# Side-chain changes in an antibody against a Palleronia I78 family protein

A surface that mixes acidic, basic and hydrophobic side chains poses a difficult problem: a binder must cover the nonpolar groups without leaving buried charges unpaired. Here that surface belonged to a peptidase inhibitor I78 family protein from Palleronia, and the binder was an antibody Fv. All structures and effects on binding were computational predictions, not measured in experiments.

Target sequence: MTNPIRFALVLSALGLAGCVDDTDMSSAAPDLVSQGEMPRFCRGAAAEEFSARPMDVITLPAEPDQGMYTVPGQIDDLFFYCTFSAEGRLVGVDRA

Starting design: VH: QVQLQQSGAELARPGASVKLSCKASGYTFTADKISWVKQRTGQGLEWIGENSIDYDQVYHNEKFRGKATLTADKSSSTAYVQLSSLTSEDSAVYFCARRRFSTQLMYWGQGTLVTVSA VL: DVLMTQTPLSLPVSLGDQASISCRSSQSYLDSGRAGWLEWYLQKPGQSPKLLIYKISNRVSGVPDRFSGSGSGTDFTLKISRVEAEDLGVYYCFQILDDTATFGGGTKLEIK

Computed backbone of the complex, before any changes:
């Protein structure tokens, strides 16, 4: 049975040097995110994109949108949305 | 200029409650986030929680859930922490600190000493 | 329960020395798949703490460039390349994970 520490070390290959594919990270984060978890992952992605503390990021429930999912969010006066594929892959974080 | 004025020292008996205040001036209070931090004499800092007044949302360190209650009065630009069921472990200096965004300047009050003795 | 282990507890130095302070978290931001949020504070005797570094390595405006922060995952470091008398005091790391935050135990930077 893999434990979280061993699994995380194996998955670190997904975040390898810039000369390798960094879109399929071996980080602790899963590639596919369930709809119920999308707001939490969007929160982390937006915190990084906009240089904000995670607790300052507000996200709403994911809504189906043309075969994908959209998660609306806000950091103070900044409005944004995260887009997830139908399978649950984070596609992007964009200002609204 | 931004200023946080904290209430004066408190002397309380075990089992009592005390409500500490942190009054903001020189800035728009409703856009603020007010953190509360505990420091026992000669010891380190402990985060109690944060009142995100702009979001009307309170975050607590789980250790302080039930011990500390964070509130605010927007009309008087004042944040509060109420400490309940006081014990000697609650004797400390309590700081409030203000920020608007994760990268904004952070301003600290001067601290309020709470002493709990029989 | 997130624990922040800060070492050393006391760091005696001579003025002009390099100082290095370590902070280790019991939980990694890597479990959430995102960069960590970590701050460094200095508290001088009789004063309120002051924020020096946010988001691991960013200096607050007015903080000298002899202060540098680094790290990732669970391991974070504050370095002072040339200690001056105004740098003496107690340093704290502070990690934010989701909706909670935790201070390290503190490192007292003091003259030998």
């Amino acid at each position: 049975m893999t434990n979280p520490i061993r699994f995380a070390l194996v998955l670190s290959a997904l975040g390898l040097a810039g000369c390798v594919d960094d879109t399929d990270m071996s980080s602790a984060a899963p590639d596919l995110v369930s709809q119920g978890e999308m707001p939490r992952f969007c929160r982390g992605a937006a915190a990084e994109e906009f240089s904000a503390r995670p607790m300052d990021v507000i996200t709403l429930p994911a809504e189906p949108d043309q075969g994908m999912y959209t998660v609306p969010g806000q950091i103070d006066d900044l409005f944004f949305y995260c887009t997830f594929s139908a399978e649950g892959r984070l596609v992007g974080v964009d200002r609204a | 200029q931004v200023q946080l004025q904290q209430s004066g020292a408190e002397l309380a008996r075990p089992g009592a409650s005390v409500k500490l205040s942190c009054k903001a001036s020189g800035y728009t209070f409703t856009a603020d986030k007010i953190s509360w931090v505990k420091q026992r004499t000669g010891q380190g800092l402990e985060w109690i929680g944060e009142n995100s007044i702009d979001y009307d949302q309170v975050y607590h360190n789980e250790k302080f859930r039930g011990k500390a209650t964070l509130t605010a009065d927007k009309s008087s630009s004042t944040a509060y922490v109420q400490l309940s069921s006081l014990t000697s472990e609650d004797s400390a200096v309590y700081f409030c600190a203000r920020r608007r965004f994760s990268t904004q300047l952070m301003y600290w009050g001067q601290g309020t000493l709470v002493t709990v003795s029989a | 329960d997130v624990l922040m282990t800060q070492t050393p507890l006391s760091l005696p130095v001579s003025l002009g020395d390099q100082a290095s302070i370590s902070c280790r978290s019991s939980q990694s931001y890597l479990d959430s798949g995102r960069a960590g949020w970590l701050e460094w504070y200095l508290q001088k005797p009789g004063q309120s703490p002051k924020l020096l570094i946010y988001k691991i390595s960013n200096r607050v405006s007015g903080v000298p460039d002899r202060f540098s922060g680094s790290g990732s995952g669970t391991d974070f470091t504050l370095k002072i390349s040339r200690v001056e008398a105004e740098d003496l005091g107690v340093y704290y790391c502070f990690q934010i994970l989701d909706d909670t935050a935790t201070f390290g135990g503190g490192t007292k930077l003091e003259i030998k």

Numbering is sequential along each chain. Antibody residues are marked heavy or light, and all others belong to the target.

## 1. Light D31E

Light D31E was expected to make little difference relative to the starting design. The CDR-L1 aspartate had no stable contact, and the longer glutamate only grazed target F41. The change was not kept.

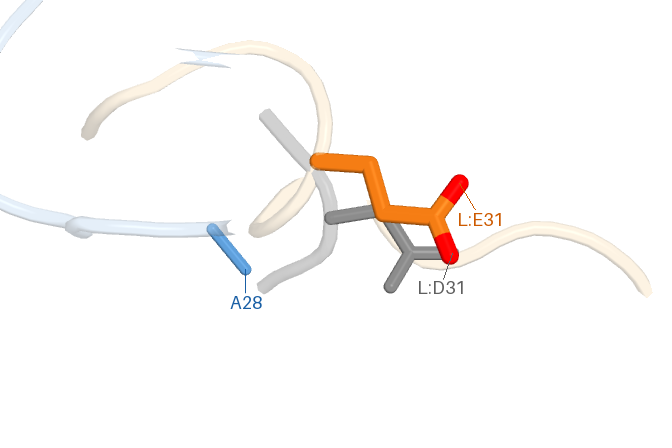
Light D31E near target A28, with the old side chain gray, the new one orange and target residues blue. Each close-up shows one of several predicted models, with close polar atoms joined by dashes; the description keeps to bonds found in a majority of the models.

## 2. Light Y29R and D99R

Together, light Y29R and D99R were expected to hurt greatly. Light Y29 had no lasting contact, whereas light D99 in CDR-L3 formed a salt bridge with target R43. The variant could not be placed reliably, possibly because reversing that charge turned attraction into repulsion.

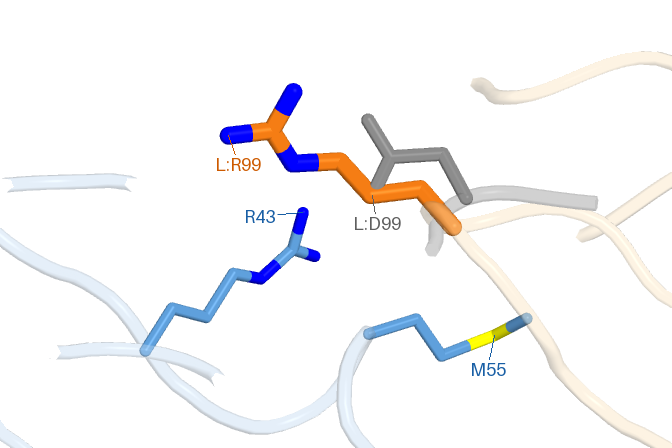
Light D99R laid onto the earlier pose, with target R43 and M55.

## 3. Light Y29R

Alone, light Y29R was expected to be neutral, and it was set aside. The arginine brushed target A28 as the pose shifted, breaking the salt bridges from light K55 to E48 and light D99 to R43. Since those losses were tolerated, the preceding penalty probably involved introducing light R99 more than losing a bridge.

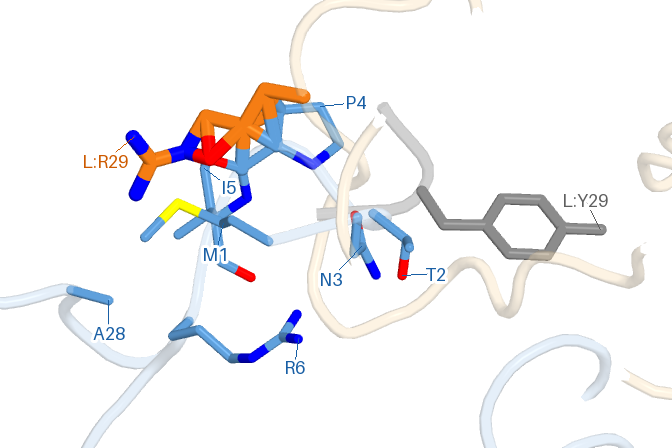
Light Y29R, with the old binder laid onto the new pose, beside target M1 through R6 and A28.

## 4. Light W37V

Light W37V was expected to hurt severely. The CDR-L1 tryptophan had rested against target S51, A52 and R53, and with valine no dependable pose emerged. A small branched side chain presumably could not replace the broad aromatic face.

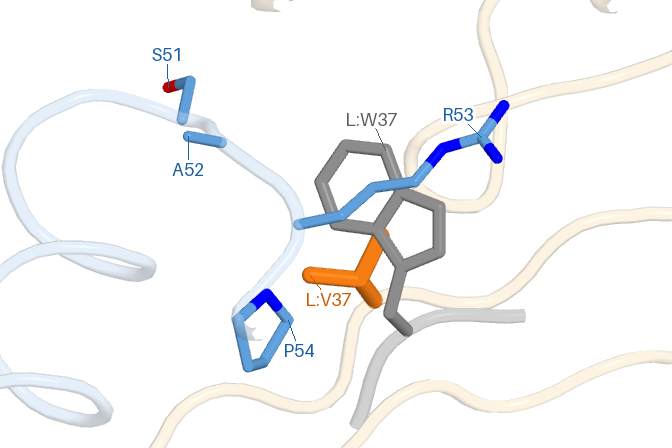
Light W37V with target S51, A52, R53 and P54.

## 5. Heavy D54E and S102L

Combining heavy D54E and S102L was expected to hurt. Heavy D54 lay near the similarly charged D76, while heavy S102 in CDR-H3 hydrogen-bonded to D56 and the R53 backbone. Glutamate retained the charge and leucine removed a hydroxyl, but the new pose was uncertain and neither change was isolated.

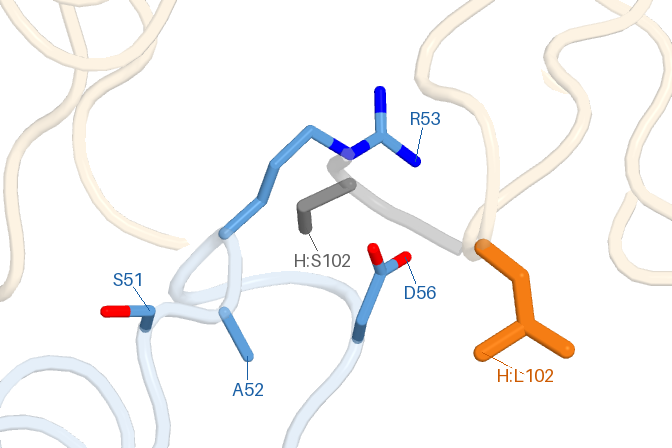
Heavy S102L laid onto the earlier pose, with target S51, A52, R53 and D56.

## 6. Heavy E50W and Y55E

The CDR-H2 pair heavy E50W and Y55E was expected to hurt badly. Heavy E50 had formed a salt bridge with R53, and heavy Y55 had lain against D56 and I58, hydrogen-bonding to the D56 and D76 backbones. No reliable pose remained. Losing the bridge, adding bulk or placing a carboxylate among acids could each have contributed.

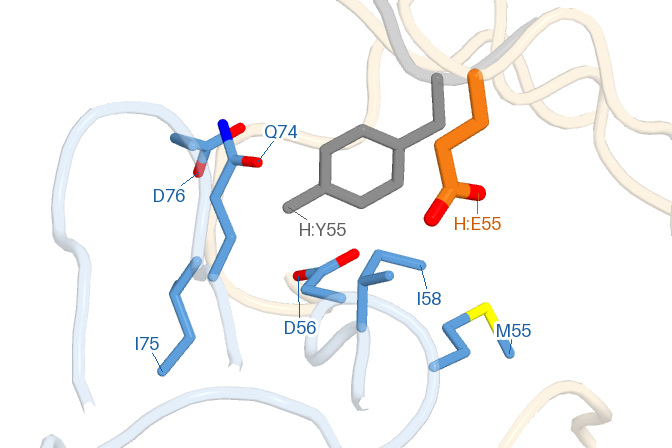
Heavy Y55E laid onto the earlier pose, near target D56, I58 and D76.

## 7. Heavy R99S

Heavy R99S was expected to hurt greatly. This CDR-H3 arginine had leaned on target R53 despite their shared charge, and the serine variant had no well-defined pose. The packing apparently mattered more than relief from repulsion.

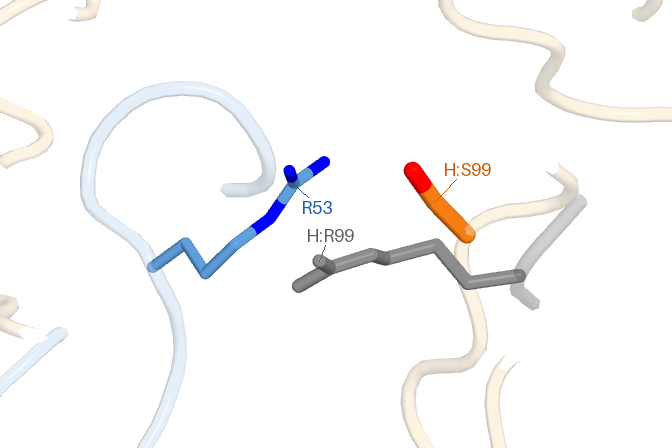
Heavy R99S laid onto the earlier pose, with target R53.

## 8. Heavy R100P

No appreciable effect was expected from heavy R100P. The arginine only skimmed target D76, and proline made no steady contact, suggesting there was little to lose in this pose. The starting sequence remained the best design so far.

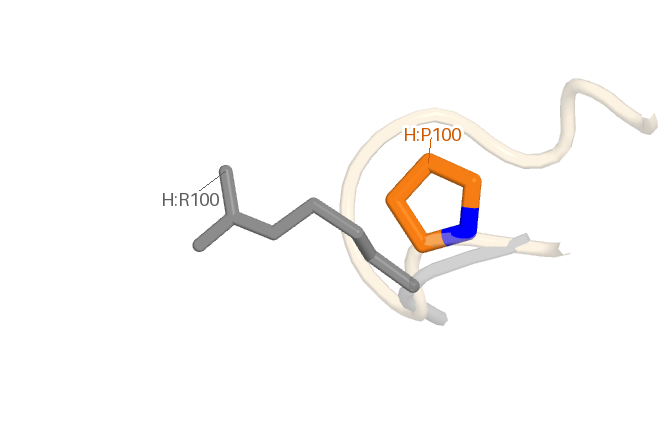
Heavy R100P, with no target residue close enough to draw.

## 9. Light K55R and I96Y

Light K55R with I96Y was expected to hurt severely. Light K55 in CDR-L2 had paired with E48 and hydrogen-bonded to S51, while light I96 in CDR-L3 fitted against R53, P54 and M55. Larger side chains may have crowded this region, although no trustworthy pose was available to show it.

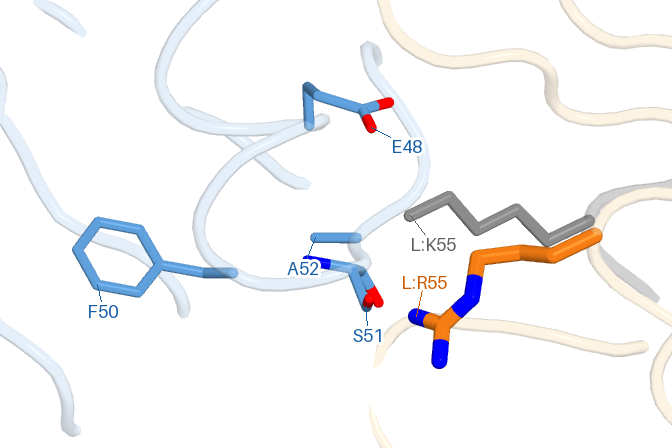
Light K55R laid onto the earlier pose, with target E48, F50, S51 and A52.

## 10. Heavy R99Y

Heavy R99Y was expected to help, and this variant became the best design so far. Tyrosine kept the packing against target R53 without the positive charge. Together with the serine result, this suggested a preference for neutral bulk. Elsewhere, heavy F101 reached F50, and heavy Y55 exchanged its hydrogen bonds with the target backbone for one to Q74.

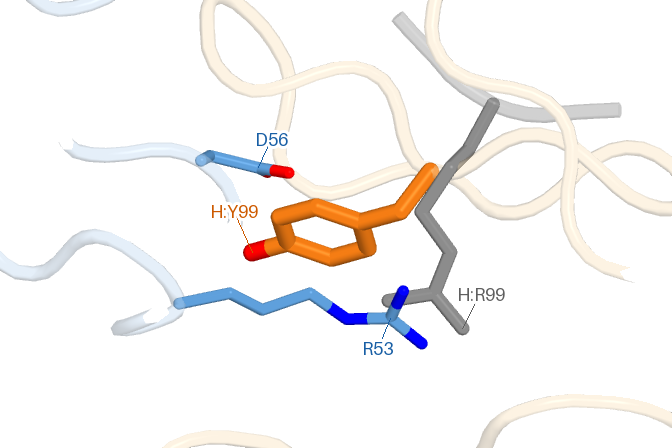
Heavy R99Y with target R53 and D56.

## 11. Light W37E

On this new background, light W37E was expected to hurt greatly. Tryptophan had covered target S51 through P54, whereas glutamate scarcely reached R53 and P54. Heavy E50 also lost its salt bridge with R53, and contacts gained elsewhere did not compensate. As with valine, the missing aromatic surface was the likely cause.

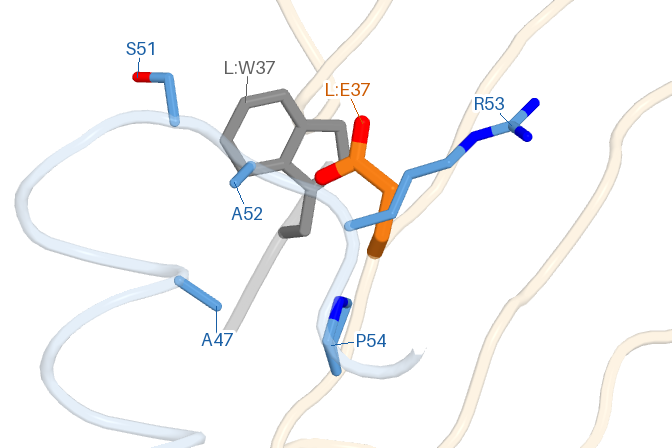
Light W37E with target A47 and S51 through P54.

## 12. Heavy F29S and K33M

In CDR-H1, heavy F29S and K33M were jointly expected to help, and both were carried forward with heavy R99Y. Where phenylalanine had no stable contact, serine met D76 and hydrogen-bonded to its backbone. Methionine kept lysine's packing against D56 but gave up its salt bridge with D76. Heavy T30 and A31 also engaged Q74, suggesting a closer fit of the loop, though neither change could be credited alone.

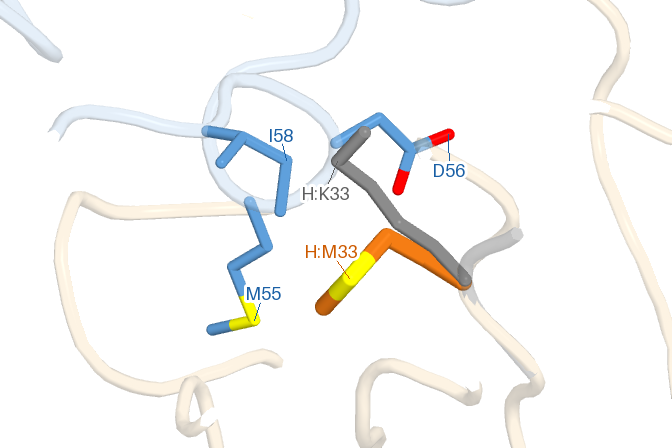
Heavy K33M, with the old binder laid onto the new pose, beside target M55, D56 and I58.

## 13. Heavy R100K and light E39Y

Pairing heavy R100K with light E39Y was expected to hurt badly. In the best design so far, heavy R100 formed a salt bridge with D76, and light E39 formed one with R53. Lysine hardly reached D76, and tyrosine touched R53 without balancing its charge. Either lost bridge could have contributed to the penalty.

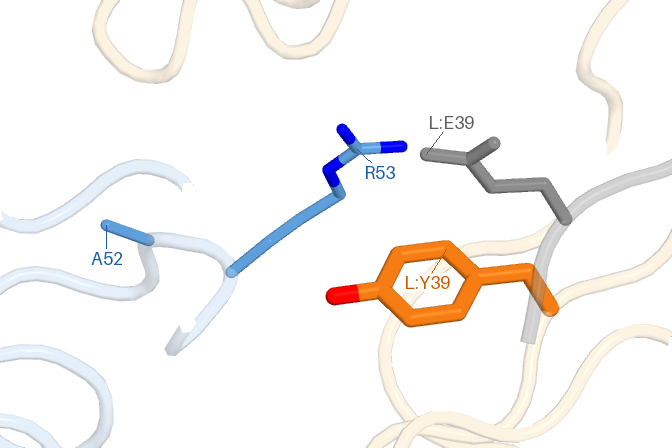
Light E39Y with target A52 and R53.

## 14. Light R34E

Light R34E was expected neither to help nor to hurt, and was not retained. The CDR-L1 arginine only grazed target G44, and glutamate found no regular partner, so charge seemed unimportant at this peripheral position.

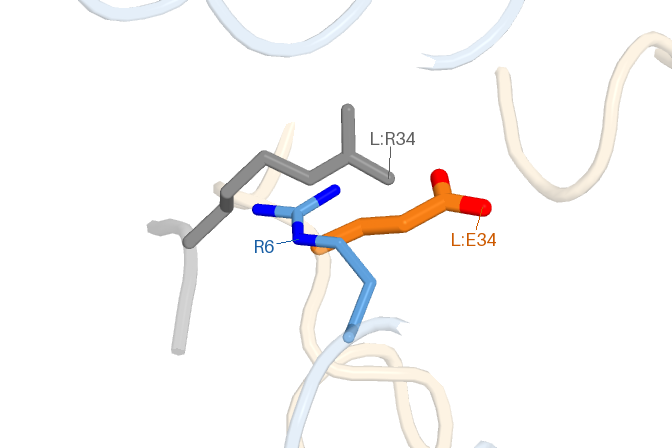
Light R34E, with the old binder laid onto the new pose, near target R6.

## 15. Heavy Q104R

Predicted binding was essentially unchanged by heavy Q104R. Glutamine had no persistent contact from this CDR-H3 position, while arginine hydrogen-bonded to the S51 backbone. The contacts did not explain why this brought no benefit, and glutamine was kept.

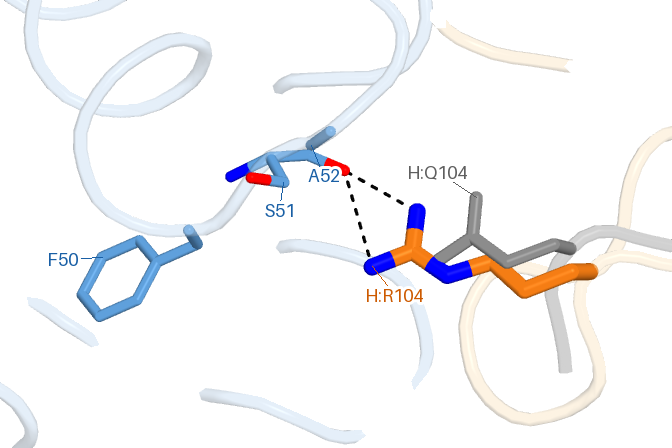
Heavy Q104R with target F50, S51 and A52.

## 16. Heavy Q104R and light T100S

Heavy Q104R combined with light T100S was also expected to be neutral. Arginine again bonded to the S51 backbone, and the CDR-L3 serine, like threonine before it, merely brushed M55. The lost methyl group appeared to matter little, and neither change was adopted.

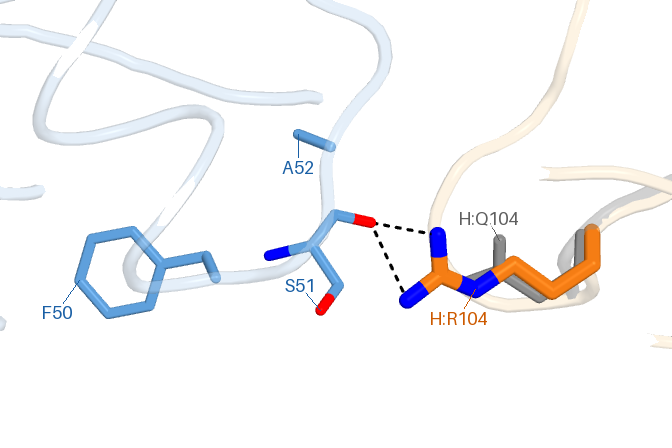
Heavy Q104R in the paired variant, with target F50, S51 and A52.

## 17. Heavy D32L and light I96V

The variant carrying heavy D32L and light I96V was expected to hurt. Leucine removed a negative charge near D76 but made no stable contact, and heavy S29 lost its hold on D76. The shorter valine still met P54 and M55 but no longer reached R53. These losses may have outweighed any relief from repulsion, though the two changes were not separated.

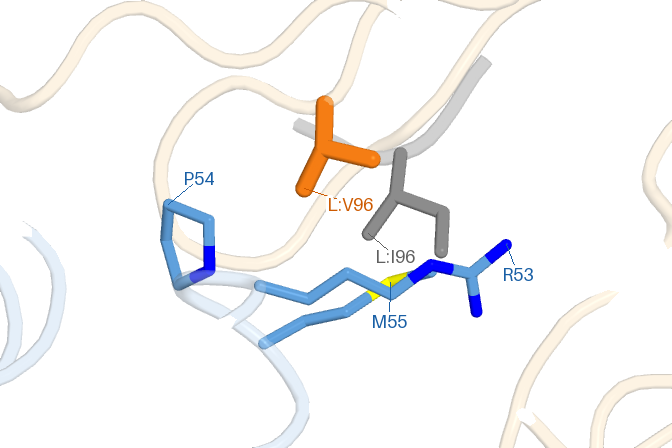
Light I96V with target R53, P54 and M55.

## The final design and the preferences of the site

Variant 12, carrying heavy F29S, K33M and R99Y, was the best overall. Together, these changes were expected to help greatly relative to the start.

Final design: VH: QVQLQQSGAELARPGASVKLSCKASGYTSTADMISWVKQRTGQGLEWIGENSIDYDQVYHNEKFRGKATLTADKSSSTAYVQLSSLTSEDSAVYFCARYRFSTQLMYWGQGTLVTVSA VL: DVLMTQTPLSLPVSLGDQASISCRSSQSYLDSGRAGWLEWYLQKPGQSPKLLIYKISNRVSGVPDRFSGSGSGTDFTLKISRVEAEDLGVYYCFQILDDTATFGGGTKLEIK

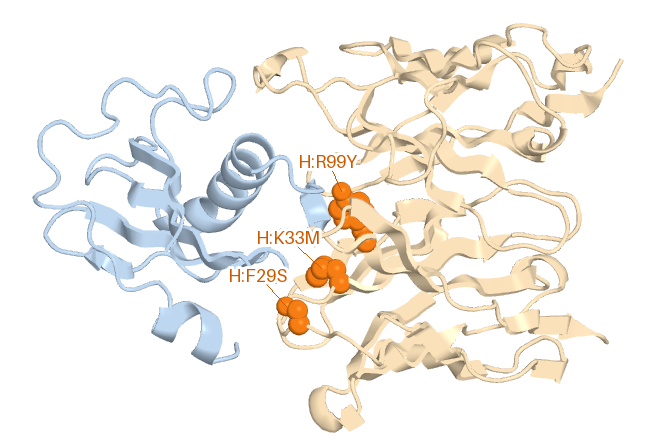
The final complex, with the target pale blue, the binder pale orange and side chains that differ from the start as orange spheres.

The predictions favored surrounding target R53 with both packing surface and opposite charge. That meant aromatic rings at light W37 and heavy Y99, an aliphatic side chain at light I96, and carboxylates at heavy E50 and light E39. Nearby, heavy W47 and Y59 covered M55, and the neutral heavy M33 lay against D56. A second patch centered on target D76, which received hydrogen bonds from the small heavy S29 and S102, salt bridges from heavy R98 and R100, and packing from heavy F101.

The predictions argued most clearly against replacing light W37 with a smaller or acidic residue, or shrinking heavy position 99 to serine. Paired changes suggested, less certainly, avoiding positive charge opposite R43, acid at heavy position 55, leucine at heavy position 102, a different size at light position 96, and removal of the acidic partners of R53.